# Fitting an antibody to a charged face of a Ferroplasma protein

How should an antibody grip a surface where acidic and basic side chains lie side by side? A charge that attracts one residue may repel its neighbour, and burying any polar group means stripping away its water. This is the problem posed by a patch of helices and strands on a dihydroneopterin aldolase family protein from Ferroplasma sp. All structures and binding outcomes here are computed predictions, not assay results.

Target sequence: MLDPARKYFHCTDRERAIFEAGIKLGGIFHQYIGVPVNEGNIKEISRAIEKSVSVQPFVKHVSVEINLGGQSTSFQYTSLSGEMMDVRLTVEYNGQVVRAGMHYVQDLNYPLMYLEE

Starting antibody Fv: VH: EVQLVESGGGLIQPGGSLRLSCAASGFTVKTNDMSWVRQAPGKGLEWVSVIRVSNFIFYADSVKGRFTISRDNSKNTLYLQMSSLRAEDTAVYYCARVDDYAMDYWGQGTMVTVSS VL: DIQMTQSPFTLSASVGDRVTITCRASQSFNIQVNWYQQKPGKAPKLLIYATNNLYSGVPSRFSGSESGTDFTLTISSLQPEDFATYYCQQHDHGVYTFGQGTKVEIK

This is the structural model for those sequences.
């Protein structure tokens, strides 16, 4: 059995894939907000987040891009916030592929997590 | 029907400036990732720049500081402002729509020649 | 930085042949590869996205696969319209990289 937790889920495989995508996006946002970042470490931080997410089950691909938007403190760093992130995530569960993402949507003034087609 | 039509190419002297346009139809530039890709005569494809739906912008090292990607959502048009042009910038410039990091629609290209 | 090395540079084949083109990535972590076809004087066309997914309208004789750092485009039975140049492409943190290209020619 490829999924030892299958018996705890009473949903379709597509519903499971969507649920897993949501959990992963939520984790990316809540686990990494506040991390010190600057132009010198953006790539390493992005890679670390991607590696952490990629070891989790059902993750097919994840891309994390960080843009500081010119923010900095007197000490030449800032704290990572949702508006600085552009995340794309692909989850595959039992042949069902779900694409999801997160980025700041200015119209909503909100770092929105969303599903793609 | 998705279409991308590039324009603004031509012959320019080294050190000059040129702005390329890419008119889009059948989709909205504002809500899609958009990219420029170039191809020197007889050579392979070289990525130039991307603007993401998030408005994050990235450039190839070879053009960083000299080229600026932008879009005008009211005209549904993507731009590439090129300055400090060099002979090695001579290429056909393609506009492309990006979906999940793949370029699924391409324009016909516009030729830029940088020569004395 | 992730580098892509595409091989072969040129390939001679006959109609009906099985054709294999390879791109090697400098690392295997979190890499997906897209494949494009380009005919002379034309813009490229997407064939395969996310390593092994056939783009809409592309014939089923095209397929993509990976093994370690090797990403492969296969044409199971070459047709006359498949003589073209093929490119692989990847993305990493906003940077897009194309392979050098493989020209498939008539033997």
């Amino acid at each position: 059995m490829l999924d030892p937790a299958r018996k705890y889920f009473h949903c379709t495989d597509r519903e499971r894939a969507i649920f897993e995508a949501g959990i992963k996006l939520g984790g990316i946002f809540h686990q990494y907000i506040g991390v010190p970042v600057n132009e010198g470490n953006i790539k390493e931080i992005s890679r670390a987040i991607e590696k952490s997410v990629s070891v989790q089950p059902f993750v097919k691909h994840v891309s994390v891009e960080i843009n500081l938007g010119g923010q900095s403190t007197s000490f030449q760093y800032t704290s990572l916030s949702g508006e600085m992130m552009d995340v794309r995530l692909t989850v595959e569960y039992n042949g069902q592929v779900v694409r999801a993402g997160m980025h700041y949507v200015q119209d909503l003034n909100y770092p929105l997590m969303y599903l793609e087609e | 029907e998705v279409q991308l039509v590039e324009s603004g190419g031509g012959l320019i002297q080294p050190g000059g400036s040129l702005r390329l346009s890419c008119a889009a139809s059948g989709f909205t530039v504002k809500t899609n990732d958009m990219s420029w890709v170039r191809q020197a005569p007889g050579k392979g494809l070289e990525w130039v720049s991307v603007i993401r739906v998030s408005n994050f912008i990235f450039y190839a090292d070879s053009v960083k500081g000299r080229f600026t990607i932008s879009r005008d959502n009211s005209k549904n048009t993507l731009y590439l402002q090129m300055s400090s042009l060099r002979a090695e910038d001579t290429a056909v410039y393609y506009c492309a729509r990006v979906d999940d990091y793949a370029m699924d629609y391409w324009g016909q290209g516009t030729m830029v020649t940088v020569s004395s | 930085d992730i580098q892509m090395t595409q091989s072969p540079f040129t390939l001679s084949a006959s109609v009906g042949d099985r054709v294999t083109i390879t791109c090697r990535a400098s690392q295997s972590f979190n890499i997906q590869v897209n494949w494009y076809q380009q005919k002379p004087g034309k813009a490229p066309k997407l064939l395969i996205y996310a390593t092994n997914n056939l783009y809409s309208g592309v014939p089923s004789r095209f397929s993509g696969s990976e093994s370690g750092t090797d990403f492969t485009l296969t044409i199971s039975s070459l047709q006359p319209e498949d003589f073209a140049t093929y490119y692989c492409q990847q993305h990493d943190h906003g940077v897009y990289t194309f392979g050098q290209g493989t020209k498939v020619e008539i033997k």

Antibody residues are marked HC (heavy chain) or LC (light chain) and numbered sequentially along each chain; unmarked residues belong to the target. At the start, salt bridges link HC D33 to R88, HC R52 to E65 and D86, HC D100 to R99, and LC D92 to R47. Each mutant is built from and compared with the parent sequence, meaning the best design so far.

## HC D99K + LC H93Y

With HC D99K + LC H93Y, computed binding goes up. In CDR-L3, LC H93 lies against S46, R47 and E50, hydrogen-bonding to the last. Tyrosine instead rests on K43, S46 and E65 and bonds to the I66 backbone, a partner that needs no matching charge. HC K99 only grazes E117, so the tyrosine is the more visible change, though either could contribute. Both are carried forward.

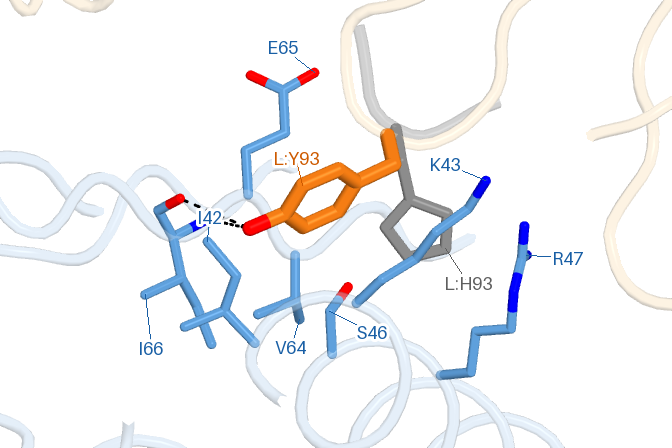
LC H93Y near K43, S46, E65 and I66, with the old side chain gray, the new one orange and target residues blue. In every panel, a dashed line is a polar contact in that particular model; only those that persist from model to model count as bonds in the text.

## HC D100H + LC Q32E

HC D100H + LC Q32E outperforms the parent sequence in silico. In CDR-H3, HC D100 pairs with R99 but also sits near the negative E116. Histidine hydrogen-bonds to R99 and leans on it, plausibly keeping a contact while easing repulsion. LC 32 touches H61 before and after. Both replacements are kept.

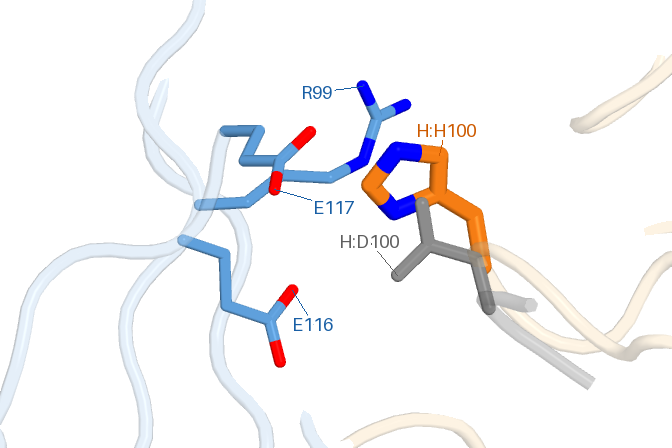
HC D100H with target R99, E116 and E117.

## HC F58Y + LC A50Y

Computed binding goes down with HC F58Y + LC A50Y. The new hydroxyl on HC Y58 bonds to E65, and LC Y50 in CDR-L2 presses against T90 and R99, where alanine hardly reaches R99. These added contacts do not explain the loss, and the parent sequence stands.

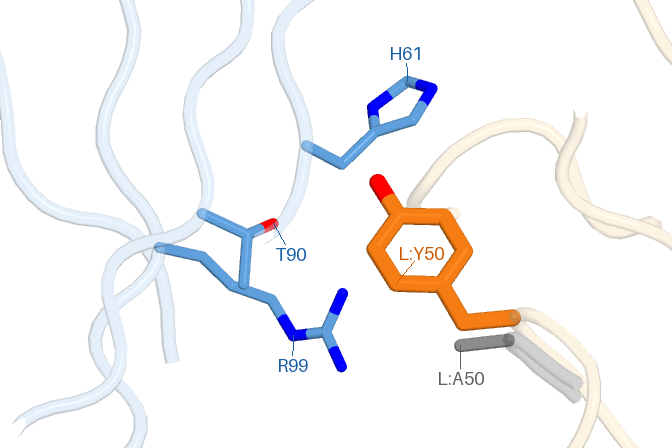
LC A50Y with target H61, T90 and R99.

## HC H100F + HC Y101L

The CDR-H3 mutant HC H100F + HC Y101L outperforms in silico. Where histidine engages just R99, phenylalanine nestles among R88, L89, R99, A100, Y114 and E116, and its backbone bonds to R88. Long charged side chains have hydrocarbon stems, which may help line a niche for a nonpolar ring. HC L101 keeps the tyrosine's contact with R88 but gives up H61 and S63. Both replacements enter the parent sequence, their separate effects unknown.

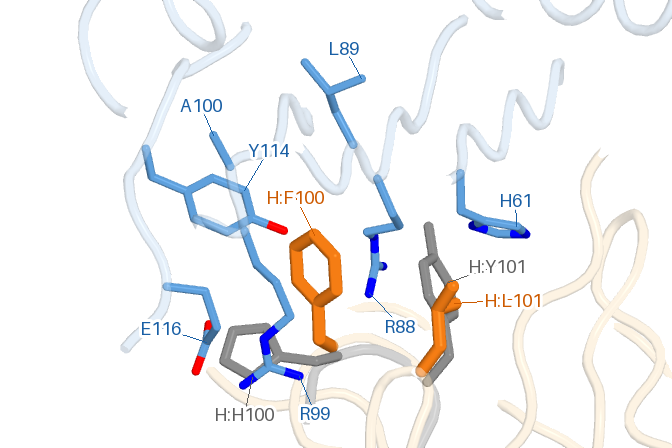
HC H100F + HC Y101L near R88, R99, Y114 and E116, with the old binder laid onto the new pose.

## HC F58Y + LC N53T

HC F58Y + LC N53T leaves computed binding about level. HC Y58 again bonds to E65, while LC T53 loosens the asparagine's contact with V97 and HC F56 loses I66. A new hydrogen bond may merely replace one to water. Neither replacement is kept.

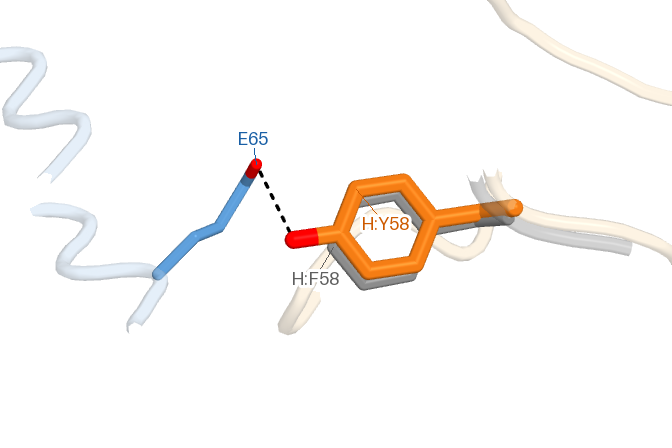
HC F58Y beside target E65.

## HC F100D + LC Y93H

Restoring two starting residues, HC F100D + LC Y93H, sends computed binding sharply down. Aspartate regains the R99 salt bridge, but sits near E116 and abandons R88, L89, A100 and Y114. Histidine trades the tyrosine's I66 bond for bonds to R47, E50 and the V64 backbone. These polar links apparently cannot make up for the surface the two larger rings cover.

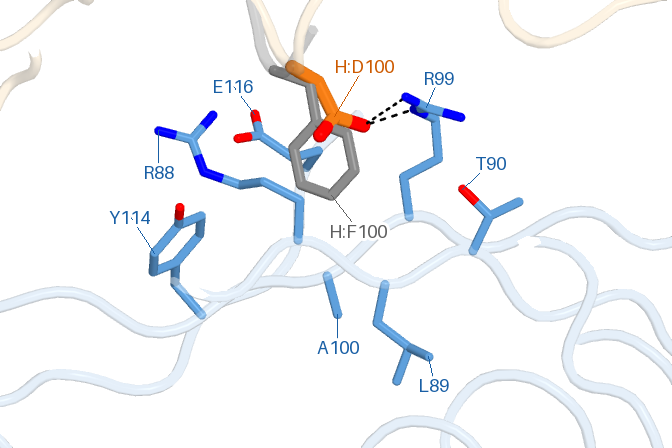
HC F100D among target R88, R99, Y114 and E116.

## HC F100R + LC I31H

HC F100R + LC I31H underperforms in silico by a wide margin. Arginine makes hydrogen bonds with E116 and E117, but loses most of the phenylalanine's contacts and brings positive charge near R99. LC 31 only brushes H61 in either form, making HC R100 the likelier cause.

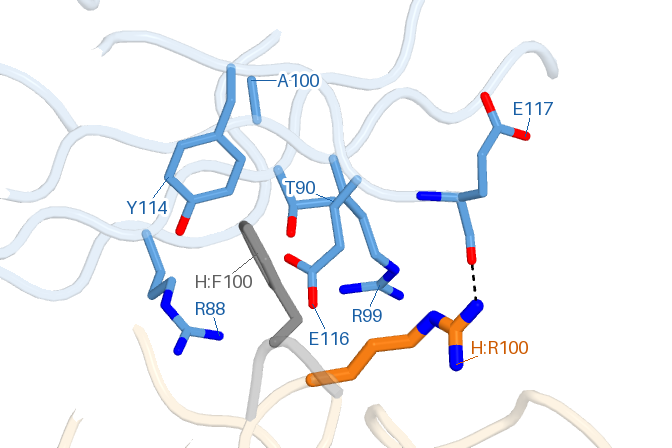
HC F100R with target R88, R99, E116 and E117.

## LC N53D + LC Y93A

For LC N53D + LC Y93A, computed binding goes down. Alanine's methyl group cannot span K43, S46, V64 and E65 or reproduce the tyrosine's bond to I66. LC D53 also has only a faint hold on V97, so lost contact at either position may contribute.

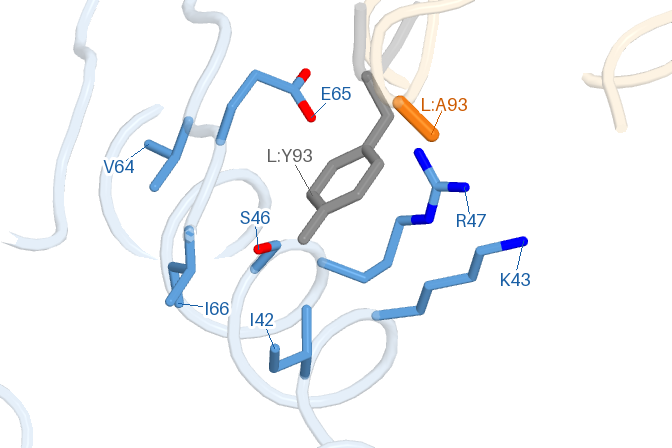
LC Y93A near target K43, S46, V64, E65 and I66.

## HC F100W + LC N30L

The mutant HC F100W + LC N30L underperforms in silico. Tryptophan meets the same residues as phenylalanine, so its bulk buys no new partners. In CDR-L1, leucine exchanges the asparagine's bond to the V62 backbone for contacts with E50 and H61, and LC E32 loses a bond to T90. Either replacement could be responsible.

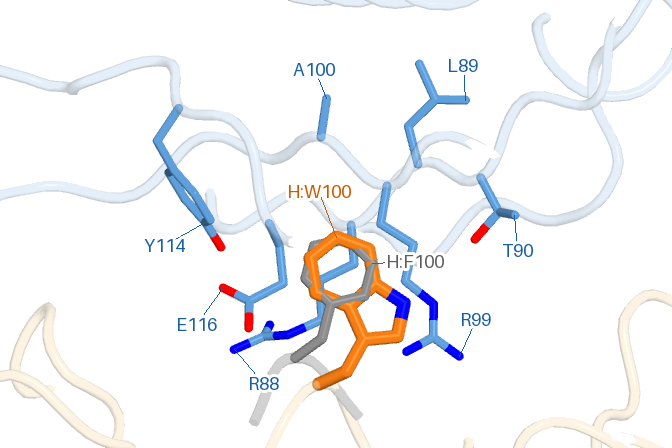
HC F100W among target R88, L89, R99 and Y114.

## HC D33I + LC G94D

Computed binding goes down steeply with HC D33I + LC G94D. The mutant cannot be placed reliably on the target, so its contacts are unknown. In the parent sequence, HC D33 pairs with R88 and the LC G94 backbone bonds to E65. Removing the first charge and adding an acid near E65 could both be costly.

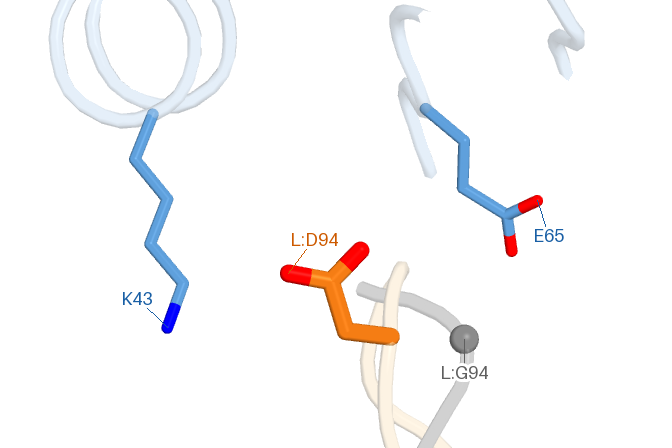
LC G94D near K43 and E65, with the mutant laid onto the earlier design's pose.

## HC F100W + LC E32Q

In silico, HC F100W + LC E32Q underperforms the parent sequence. Tryptophan stays in the niche, this time without the L89 contact or the backbone bond to R88. LC Q32 hydrogen-bonds to H61, whereas glutamate bonds to T90. The larger ring may fit less comfortably, but its effect is not isolated.

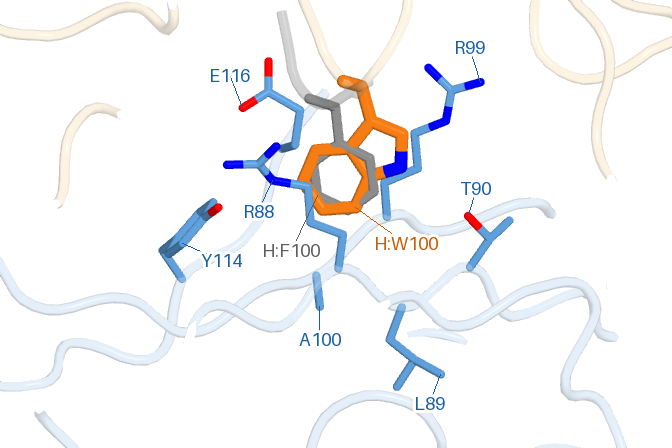
HC F100W with target R88, L89, T90 and R99.

## HC K30S + HC F58Y

Computed binding holds roughly steady with HC K30S + HC F58Y. Serine drops the lysine's salt bridge to D107, while tyrosine adds its bond to E65. Either both matter little or they offset each other. The parent sequence is retained.

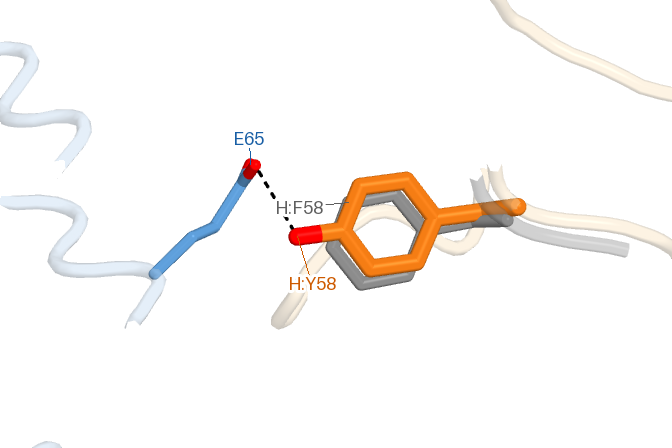
HC F58Y next to target E65.

## HC F56M + HC F100K

HC F56M + HC F100K underperforms heavily in silico. In CDR-H2, methionine keeps E65, I66 and N67 but lets go of M84, M85 and D86. Lysine behaves much like arginine at HC 100, bonding to the E117 backbone and leaving most of the niche. Lost packing and repulsion from R99 are plausible costs.

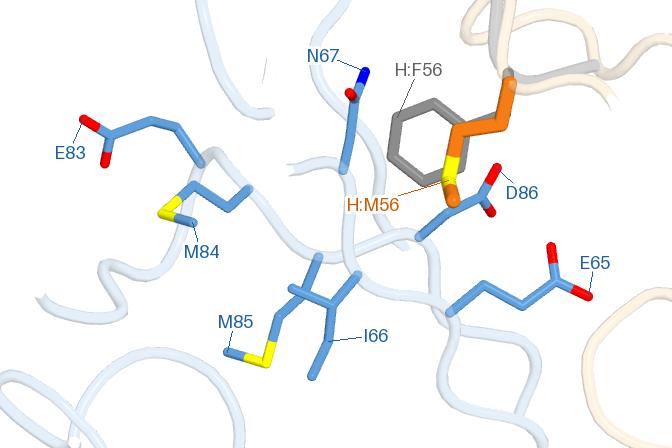
HC F56M near target E65, I66, N67, M84, M85 and D86.

## LC Y93W + LC G94E

With LC Y93W + LC G94E, computed binding goes down. Of the tyrosine's partners, tryptophan retains only K43, and glutamate loses the glycine's backbone bond to E65. HC F56 also parts from E65 and I66. Extra bulk and negative charge may together unsettle the fit along this strand.

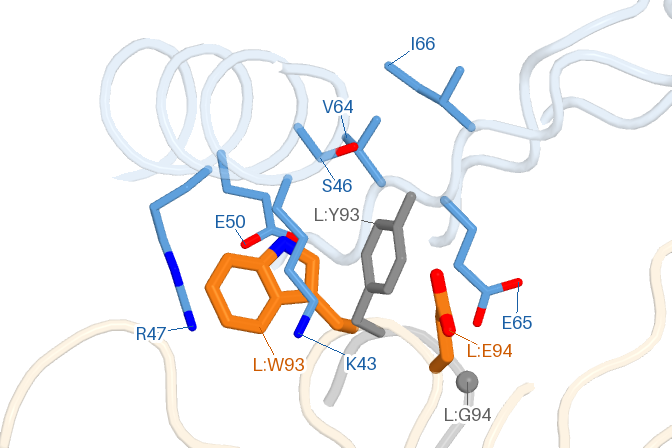
LC Y93W + LC G94E with target K43, S46, E65 and I66.

## HC V53S + HC N55V

HC V53S + HC N55V roughly matches the parent sequence in silico. Serine loses the valine's contact with H103, and HC 55 swaps a hydrogen bond to Q106 for one from its backbone to N67. This part of CDR-H2 appears tolerant, and neither replacement is adopted.

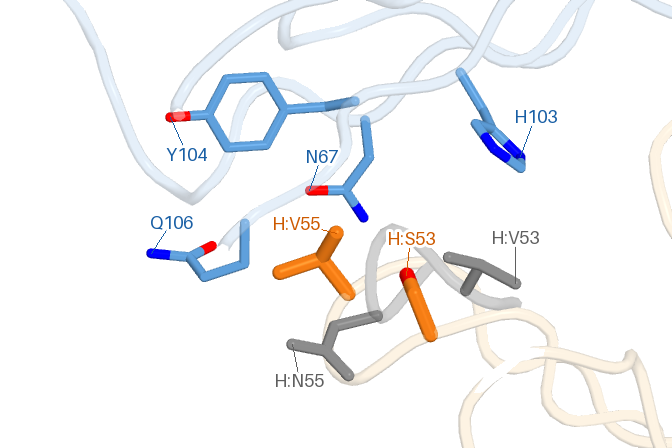
HC V53S + HC N55V near target N67, H103, Y104 and Q106.

## HC R52Y + HC F100W

Computed binding goes far down with HC R52Y + HC F100W. Tyrosine turns the arginine's salt bridge with E65 into a hydrogen bond and no longer lies against R88. Tryptophan fills the niche, bonding to T90 instead of R88. The drop exceeds those of the other HC W100 mutants, which suggests that HC R52 matters.

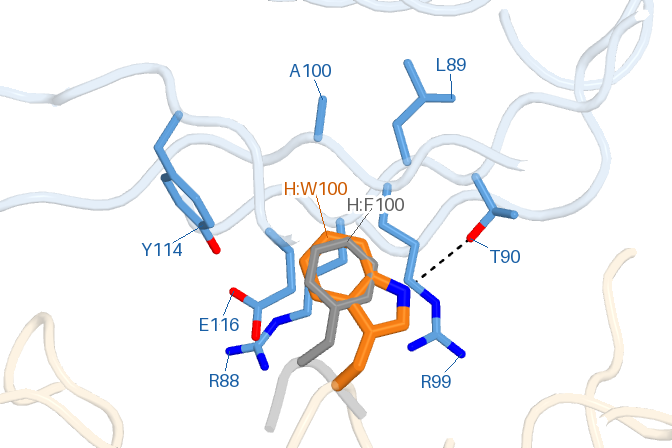
HC F100W among target R88, T90, Y114 and E116.

## HC F56V + HC F58Y

HC F56V + HC F58Y leaves computed binding essentially unchanged and is not adopted. Valine retains only N67 from the phenylalanine's broad footprint, while HC Y58 bonds to E65. Unless that bond compensates, HC F56 contributes less than its contacts imply. This also points to the lysine as the likelier liability in HC F56M + HC F100K.

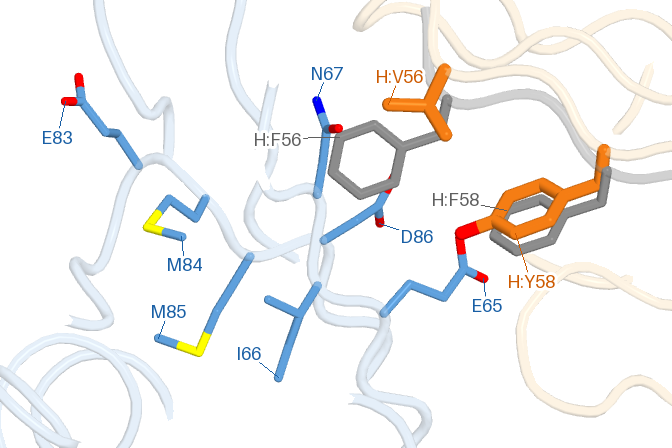
HC F56V + HC F58Y with target E65, N67, M84 and D86.

## The resulting design

The best design is the one reached with HC H100F + HC Y101L. Relative to the start, it carries HC D99K + HC D100F + HC Y101L + LC Q32E + LC H93Y. It far outperforms the starting antibody in silico, and its interface is predicted with confidence.

Final sequence: VH: EVQLVESGGGLIQPGGSLRLSCAASGFTVKTNDMSWVRQAPGKGLEWVSVIRVSNFIFYADSVKGRFTISRDNSKNTLYLQMSSLRAEDTAVYYCARVKFLAMDYWGQGTMVTVSS VL: DIQMTQSPFTLSASVGDRVTITCRASQSFNIEVNWYQQKPGKAPKLLIYATNNLYSGVPSRFSGSESGTDFTLTISSLQPEDFATYYCQQHDYGVYTFGQGTKVEIK

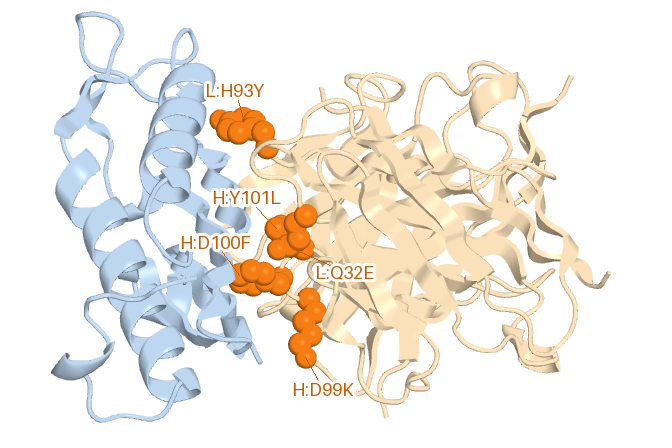
The whole final complex, with the target pale blue, the binder pale orange and side chains that differ from the start as orange spheres.

## What this target wants from a binder

Despite the site's many charges, the predictions favor two uncharged aromatic anchors. One is phenylalanine at HC 100, among R88, L89, R99, A100, Y114 and E116. The other is tyrosine at LC 93, lying along K43, S46, V64 and E65 and bonding to the I66 backbone. Because replacements come in pairs, these assignments remain inferences.

Around the anchors, the predictions favor keeping an acid at HC 33 for R88, arginine at HC 52 for E65, and glycine at LC 94. HC K99, HC L101 and LC E32 accompany gains without being tested alone. HC 30, 53, 55, 56 and 58 appear more forgiving.

They disfavor charge at HC 100, tryptophan at either anchor, alanine or histidine at LC 93, acids at LC 94, and probably tyrosine at LC 50. On this surface, a ring of suitable size appears to do more for computed binding than an additional hydrogen bond.